# Fitting a nanobody to the helices of a GAF domain protein

A helical surface that mixes greasy and charged side chains poses a double problem: a binder must cover the hydrocarbon without stranding the charges away from water. The target here, a GAF domain-containing protein from an unclassified Sphingomonas, presents such a surface. All structures and changes in binding below come from computational modelling, not measurement.

Target sequence: MKQRPTDRSEMYVLSDPRRADRPGMSVALLDDIAHVAVRALGVDVAVIVMNRSVATWNTARVGVATTADETATVPARRSALADLVHPVAADAAGFAFYAATPVRDISGLRIGTLAILSRQPRAISEEDLVTFRKIATIVEQSR

Starting nanobody: DVQLQASGGGSVQAGGSLRLSCVASQNTPRLYYMGWYRQVPGSQRERVALILLGFPRYAGSVEGRFTISRDNAKNSIYLQMNNLKPEDSAVYYCRAFVDSFYWGQGTQVTVSS

Here is the predicted structure of the unmutated complex.
């Protein structure tokens, strides 16, 4: 079952030039989490988009991972992979499976999105959903 | 509440080896994330290695020289550090996720030229 974002506020500016050079510890962790999502869930692409701040500026931090086969077949830049967090972009890019979940802070505020994509249609088992939620929880706690 | 106890730091000549250990205080049969970070004074902590859902990941600067491993029976992870370089000198911290993130106390690694 595909899960789609229902709130256009999930579309955030991905960078602020005044903040572009901030240390990227969370980016490295987000890439690691995305890579594990690809392997643990058997998908082709995982994308994590996170906001840093809502108050004075928005800067998205983006974690991405693909399988080796996907990278070799369709090499893509980080910005192009980040766009796949949007289901319309994922569909236009030829992905047959898309699932996404909001990532929220303790107060319930949406602070990001985790999306997983596959070129082949697939079912998502109850065990896969548990794993997907665990990965999202790790992302929620990584701030 | 989980407490993490890191050990195994010390002084070594360049090219040498050290093995760090980190033990979690509670029996948590599923540790979803454990890893090692390091910090030099005046810098942010940087990721060195982690195991997430059983999959190891490494910083590029240590890949091939460092090996992370896990002993679930002992609630422990280890960082085997081979071919150490002066730039590996730092305070090393373990970190774990159980129901939230926890930090261990640091252990100093000093690599002399």
């Amino acid at each position: 079952m595909k899960q789609r974002p229902t709130d256009r506020s999930e579309m955030y500016v991905l960078s602020d030039p005044r903040r572009a050079d901030r240390p990227g510890m969370s980016v490295a962790l987000l890439d690691d989490i995305a890579h594990v999502a690809v392997r643990a869930l058997g998908v082709d692409v995982a994308v994590i988009v996170m906001n840093r701040s809502v108050a004075t500026w928005n800067t998205a931090r983006v974690g991405v991972a693909t399988t080796a086969d996907e990278t070799a077949t369709v090499p893509a830049r980080r910005s192009a992979l980040a766009d796949l967090v949007h289901p319309v972009a994922a569909d236009a890019a030829g992905f047959a499976f898309y699932a996404a979940t909001p990532v929220r802070d303790i107060s319930g505020l949406r602070i990001g999105t985790l999306a997983i994509l596959s070129r082949q249609p697939r079912a998502i088992s109850e065990e896969d959903l548990v794993t997907f939620r665990k990965i999202a929880t790790i992302v929620e706690q990584s701030r | 509440d989980v407490q993490l106890q890191a050990s195994g730091g010390g002084s070594v000549q360049a090219g040498g080896s050290l093995r760090l250990s980190c033990v979690a205080s509670q029996n948590t049969p599923r540790l979803y994330y454990m890893g090692w970070y390091r910090q030099v004074p005046g810098s942010q902590r940087e990721r060195v290695a982690l195991i997430l859902l059983g999959f190891p990941r490494y910083a590029g600067s240590v890949e091939g020289r460092f090996t992370i491993s896990r002993d679930n029976a002992k609630n422990s992870i280890y960082l085997q550090m081979n071919n150490l370089k002066p730039e590996d000198s730092a305070v090393y911290y373990c970190r774990a996720f159980v129901d939230s993130f926890y930090w261990g106390q640091g252990t100093q690694v000093t690599v002399s030229s």

Numbering runs sequentially along each chain, not by an antibody scheme. Edits are always to the binder. Each trial is compared with the current lead, initially the starting nanobody, which the model cannot place reliably on the target.

## The CDR1 and CDR2 side of the interface

Trial 1 makes Pro29Ser/Arg57Lys, in CDR1 and CDR2, where neither old residue has a dependable contact. The variant is predicted to bind worse and is dropped. Its placement is also uncertain, so contacts cannot explain the result.

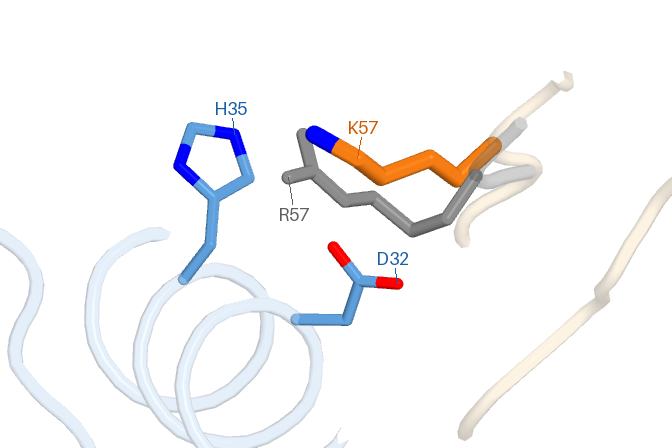
Arg57Lys near target Asp32 and His35, with the old side chain gray, the new one orange and the target's residues blue. In every panel, a dashed line is a polar contact in that particular model; only those that persist from model to model count as bonds in the text.

Trial 2 changes two CDR2 residues with no established partners, Phe55Tyr/Pro56Thr. Computed binding goes up, and this becomes the current lead. A defined pose emerges, with Tyr55 against target Val36, Arg39 and Ala40, and Thr56 grazing Arg39. Tyrosine may suit this half-polar spot, though losing proline's backbone constraint could matter too.

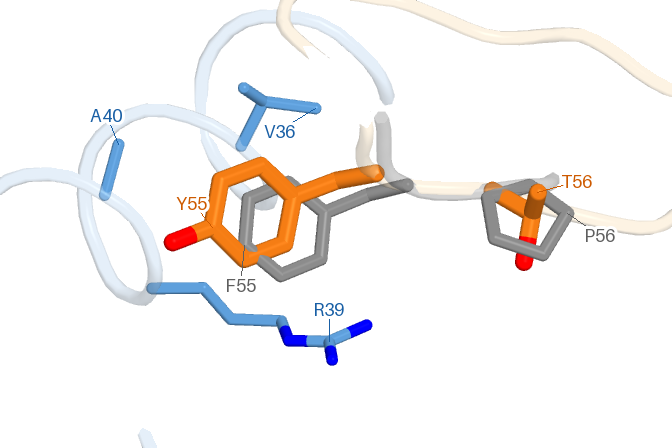
Phe55Tyr/Pro56Thr with target Val36, Arg39 and Ala40.

Trial 3, Tyr33Ser/Leu53Ile, alters a CDR1 ring resting on target Leu29 and a CDR2 leucine touching target Val36 and Ile135. It underperforms badly in silico and is discarded. The pose becomes unreliable, perhaps because serine leaves Leu29 uncovered or because isoleucine branches too near the backbone.

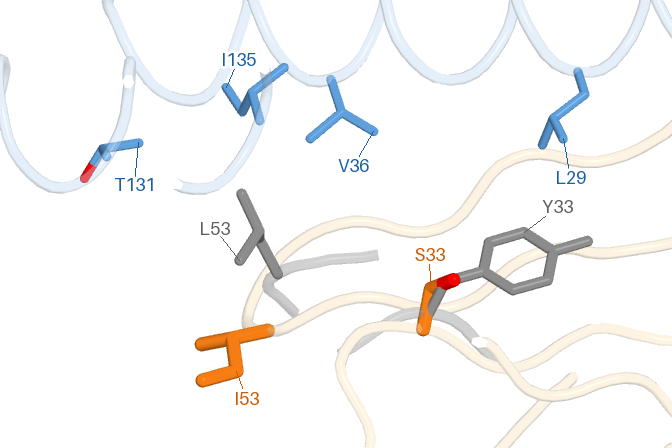
Tyr33Ser/Leu53Ile laid onto the earlier design's pose, with target Leu29, Val36, Thr131 and Ile135.

Trial 4 introduces Tyr32Asp/Leu52Met. Tyr32 has no lasting partner, while Leu52 lies against target Ile33, Val36 and Ile138. The pair is predicted to bind better and is kept. In a shifted pose, binder Asp32 forms a salt bridge with target Lys134, Met52 retains leucine's partners, and binder Phe97 gains target Thr137. Charge pairing and methionine's flexibility may both help.

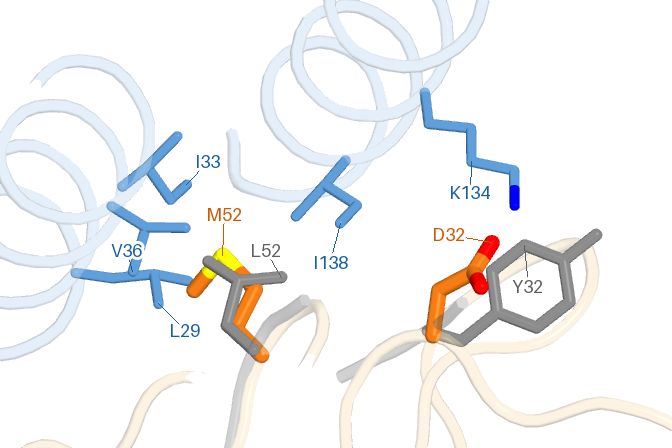
Tyr32Asp/Leu52Met with target Leu29, Ile33, Val36, Lys134 and Ile138, the old binder laid onto the new pose.

Trial 5 is Arg57Lys/Ser100Arg. Arg57 makes a salt bridge to target Asp32 and a hydrogen bond to target His35; Ser100, in CDR3, brushes target Gln141. The variant outperforms the current lead in silico and replaces it. Lys57 keeps the bridge and touches His35 without the hydrogen bond, while Arg100 still only brushes Gln141. These contacts do not explain the gain.

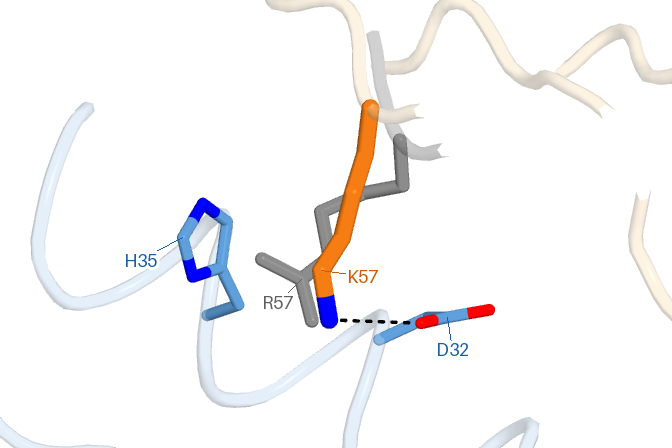
Arg57Lys with target Asp32 and His35.

## CDR3 and the target's C-terminal helix

Trial 6 brings Asp99Glu/Phe101Ile. Asp99 skims target Gln141, whereas Phe101 nestles among target Leu29, Ile138, Gln141 and Ser142. Computed binding falls steeply, and the edits are dropped. No dependable pose remains. Isoleucine probably cannot replace the ring's broad, flat surface, although the longer acid may contribute.

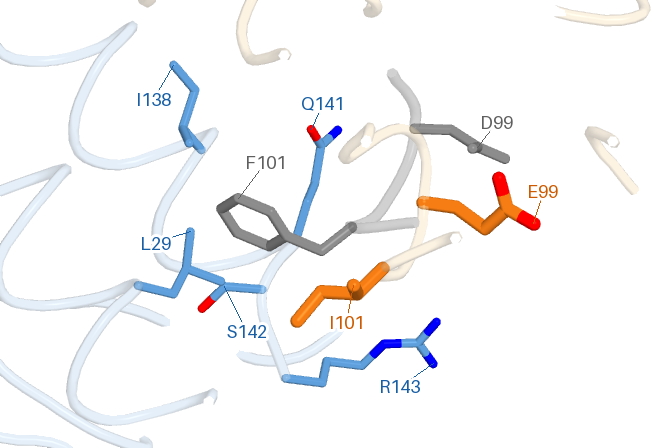
Asp99Glu/Phe101Ile with target Leu29, Ile138, Gln141, Ser142 and Arg143.

Trial 7, Arg100Leu/Phe101Thr, replaces the same ring along with the arginine beside target Gln141. This variant is predicted to bind far worse and is set aside. The model cannot settle on a placement, plausibly because small, polar threonine covers little of target Leu29 and Ile138.

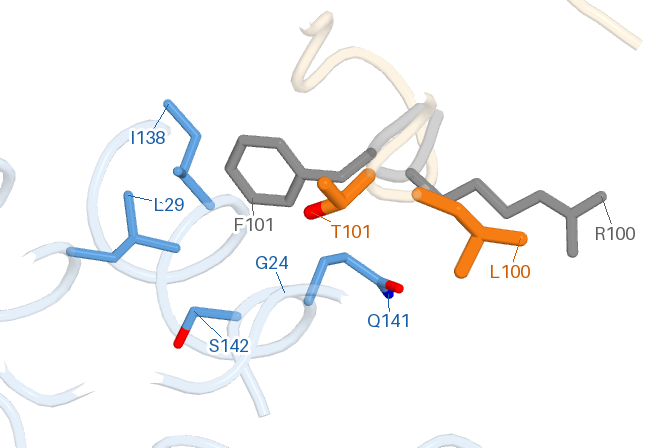
Arg100Leu/Phe101Thr laid onto the earlier design's pose, with target Gly24, Leu29, Ile138, Gln141 and Ser142.

Trial 8 combines Leu50Lys/Phe101Leu, changing the ring and a CDR2 leucine that leans on target Asp32. The current lead stays, as computed binding drops sharply. With the pose uncertain, no salt bridge from Lys50 can be established. Hydrophobicity alone may be insufficient at 101, or lysine may fit poorly at 50.

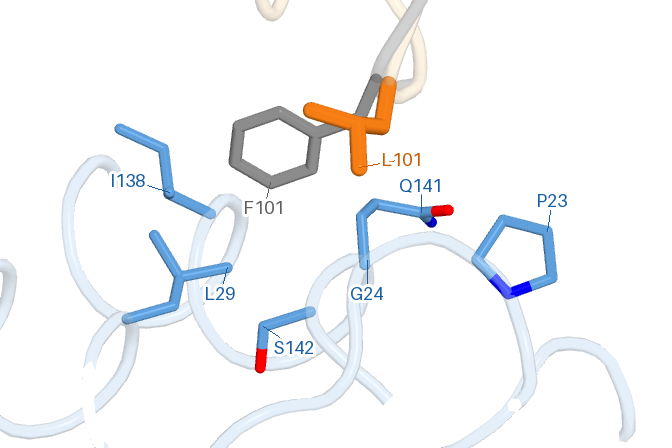
Phe101Leu laid onto the earlier design's pose, with target Pro23, Gly24, Leu29, Ile138, Gln141 and Ser142.

Trial 9, Lys57Arg/Phe101Glu, swaps the partner of target Asp32 and puts an acid where the ring meets target Leu29 and Ile138. It underperforms in silico and is not kept. The pose shifts; Arg57 maintains the salt bridge, but Glu101 holds no stable contact. Lost ring packing is the likely cost, though the contacts do not explain why this variant suffers less than the other Phe101 replacements.

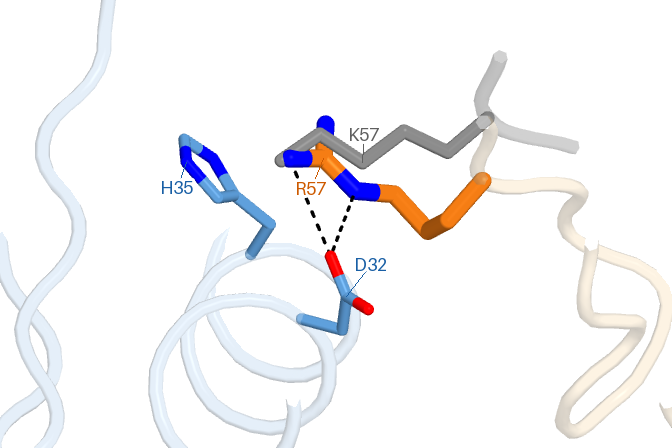
Lys57Arg with target Asp32 and His35.

Trial 10 makes Leu53Lys/Arg100Trp, where Leu53 now rests on target Ile135 and Arg100 grazes target Gln141. Predicted binding is much worse, so both edits are dropped. The binder has no reliable placement. A charge against isoleucine is probably costly, and tryptophan's bulk may add to the problem.

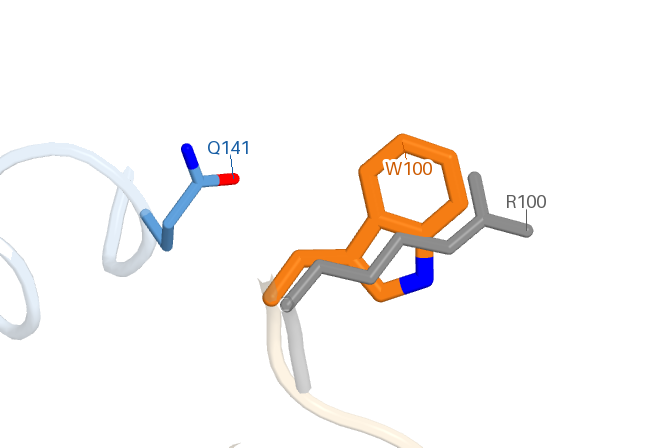
Arg100Trp laid onto the earlier design's pose, with target Gln141.

## Around the target's Leu29 to Ala40 helix

Trial 11, Tyr33Gly/Leu50Gly, removes side chains that touch target Leu29 and Asp32, respectively. The variant heavily underperforms in silico and is discarded. Its pose is undefined. Glycine offers no side chain for packing and loosens the backbone, either of which could be responsible.

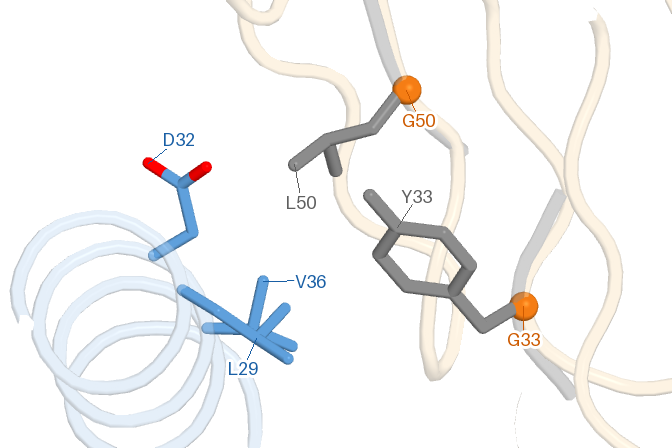
Tyr33Gly/Leu50Gly laid onto the earlier design's pose, with target Leu29, Asp32 and Val36.

Trial 12 introduces Tyr55Asp/Phe97Leu. Tyr55 covers target Val36, Arg39 and Ala40, and Phe97 covers target Thr137, Ile138 and Gln141. Computed binding goes down a long way, leaving the current lead in place. No trustworthy pose survives. Any attraction between aspartate and Arg39 apparently cannot offset losing both rings.

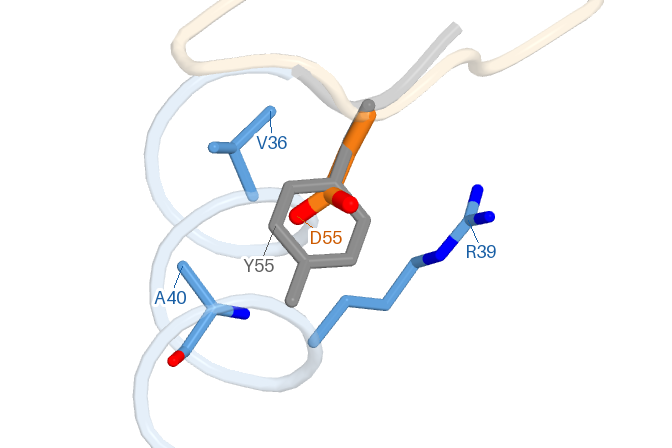
Tyr55Asp with target Val36, Arg39 and Ala40.

Trial 13 is Tyr33Phe/Val98Ser. Tyr33 sits on target Leu29, and Val98 has no regular partner. The design is predicted to bind better and becomes the current lead. Phe33 still meets Leu29, and Ser98 stays out of contact. A ring without a hydroxyl may suit leucine better, but the unchanged contacts leave the cause open.

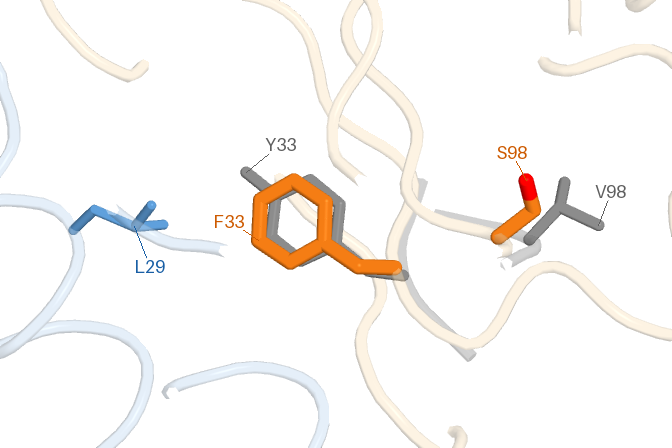
Tyr33Phe/Val98Ser with target Leu29.

Trial 14 changes two CDR1 residues that make no sustained target contact, Pro29Ser/Met34Ile. Computed binding rises, and both edits are carried forward. Neither new residue engages the target, so any effect is presumably indirect, through loop shape or internal packing. Pro29Ser was also part of trial 1, a reminder that a pair's outcome is no verdict on each edit.

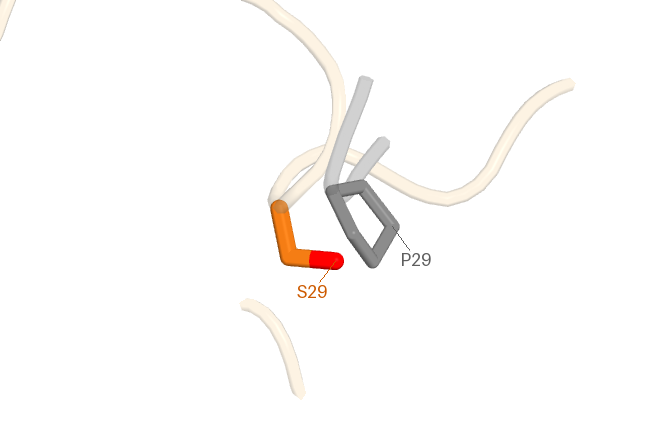
Pro29Ser, with no target residue close enough to be drawn.

## CDR2 and the charged rim

Trial 15 makes Asp32Tyr/Tyr55Ser. Binder Asp32 by now only skims target Lys134 and Ile138, while Tyr55 still spans target Val36, Arg39 and Ala40. The variant is predicted to bind much worse and is dropped. Tyr32 lies against Lys134 and Ile138, but Ser55 reaches only Val36. The added packing seemingly cannot repay the loss of the ring at 55, the acid at 32, or both.

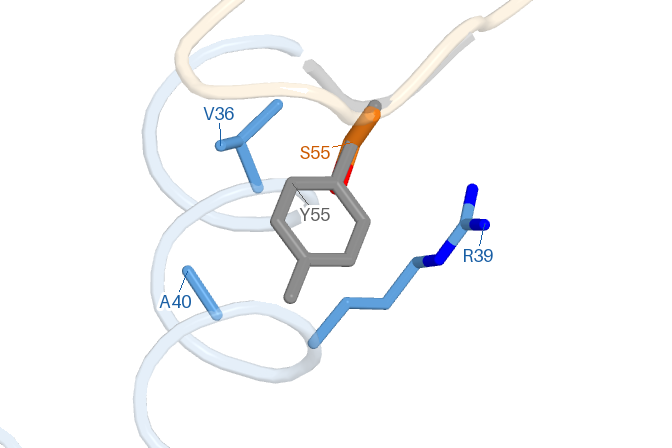
Tyr55Ser with target Val36, Arg39 and Ala40.

Trial 16, Leu53Pro/Tyr55Trp, replaces the leucine on target Ile135 and enlarges the ring beside target Arg39. It underperforms by a wide margin in silico and is not kept. The placement becomes doubtful. Proline may distort CDR2, or tryptophan may be too large for the spot.

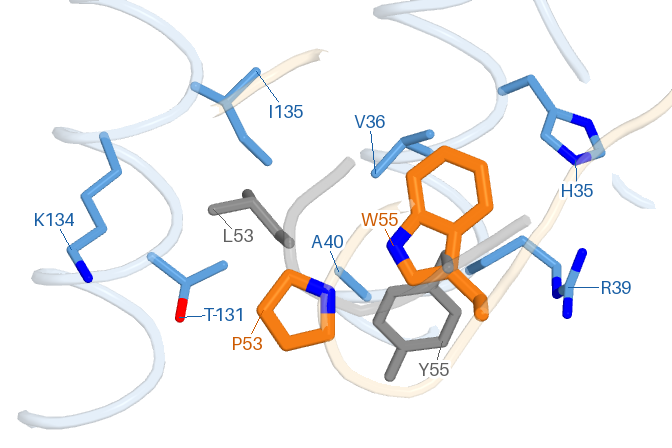
Leu53Pro/Tyr55Trp laid onto the earlier design's pose, with target His35, Val36, Arg39, Ala40, Thr131, Lys134 and Ile135.

Trial 17, Thr56Ser/Asp99Gly, trims residues in slight contact with target Arg39 and Gln141, respectively. Computed binding is essentially unchanged, so the current lead stays. Ser56 makes a backbone hydrogen bond with Arg39, and Gly99 still grazes Gln141. These peripheral side chains probably contribute little.

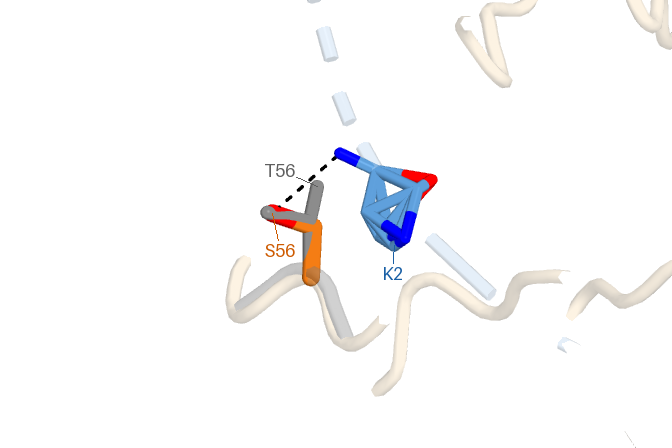
Thr56Ser with target Lys2, the old binder laid onto the new pose.

Trial 18 is Leu50Ile/Lys57Arg. Both old residues meet target Asp32, Leu50 by packing and Lys57 through a salt bridge. The variant is predicted to bind about equally well and is not adopted. Ile50 preserves the packing, while Arg57 keeps the bridge and adds a hydrogen bond to target His35. Conserving the chemistry appears sufficient here.

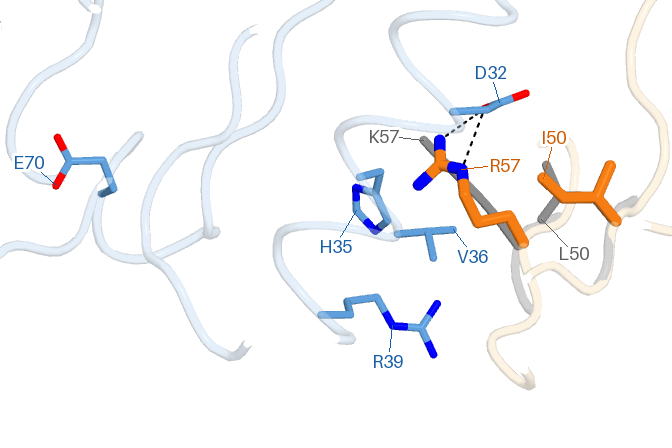
Leu50Ile/Lys57Arg with target Asp32, His35, Val36, Arg39 and Glu70.

## The assembled interface

The best design comes from trial 14 and carries Pro29Ser/Tyr32Asp/Tyr33Phe/Met34Ile/Leu52Met/Phe55Tyr/Pro56Thr/Arg57Lys/Val98Ser/Ser100Arg. It is predicted to bind far better than the starting nanobody, with a confidently modelled interface.

Final nanobody: DVQLQASGGGSVQAGGSLRLSCVASQNTSRLDFIGWYRQVPGSQRERVALIMLGYTKYAGSVEGRFTISRDNAKNSIYLQMNNLKPEDSAVYYCRAFSDRFYWGQGTQVTVSS

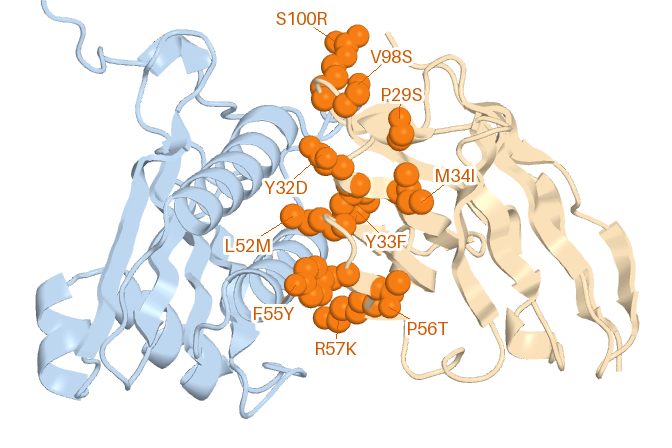
The whole final complex, target pale blue and binder pale orange, with side chains that differ from the start as orange spheres.

## What this target wants from a binder

The predictions favor a nonpolar centre flanked by aromatic rings. Binder Met52 covers target Ile33, Val36 and Ile138, and binder Leu53 covers Ile135. Around them, binder Phe33 meets target Leu29, Phe97 and Phe101 share target Ile138, and Tyr55 spans target Val36, Arg39 and Ala40.

At target Asp32, the predictions favor positive partners: framework Arg47 and either lysine or arginine at 57, with leucine or isoleucine packing from 50. Binder positions 56 and 99 appear to tolerate smaller residues.

The edits to avoid are those that remove the rings at 33, 55, 97 or 101, replace Leu53, or put lysine or glycine at 50. Every variant with such a change is predicted to bind worse, though each carried a second edit, so the case is strongest where the pattern repeats, at 53, 55 and 101.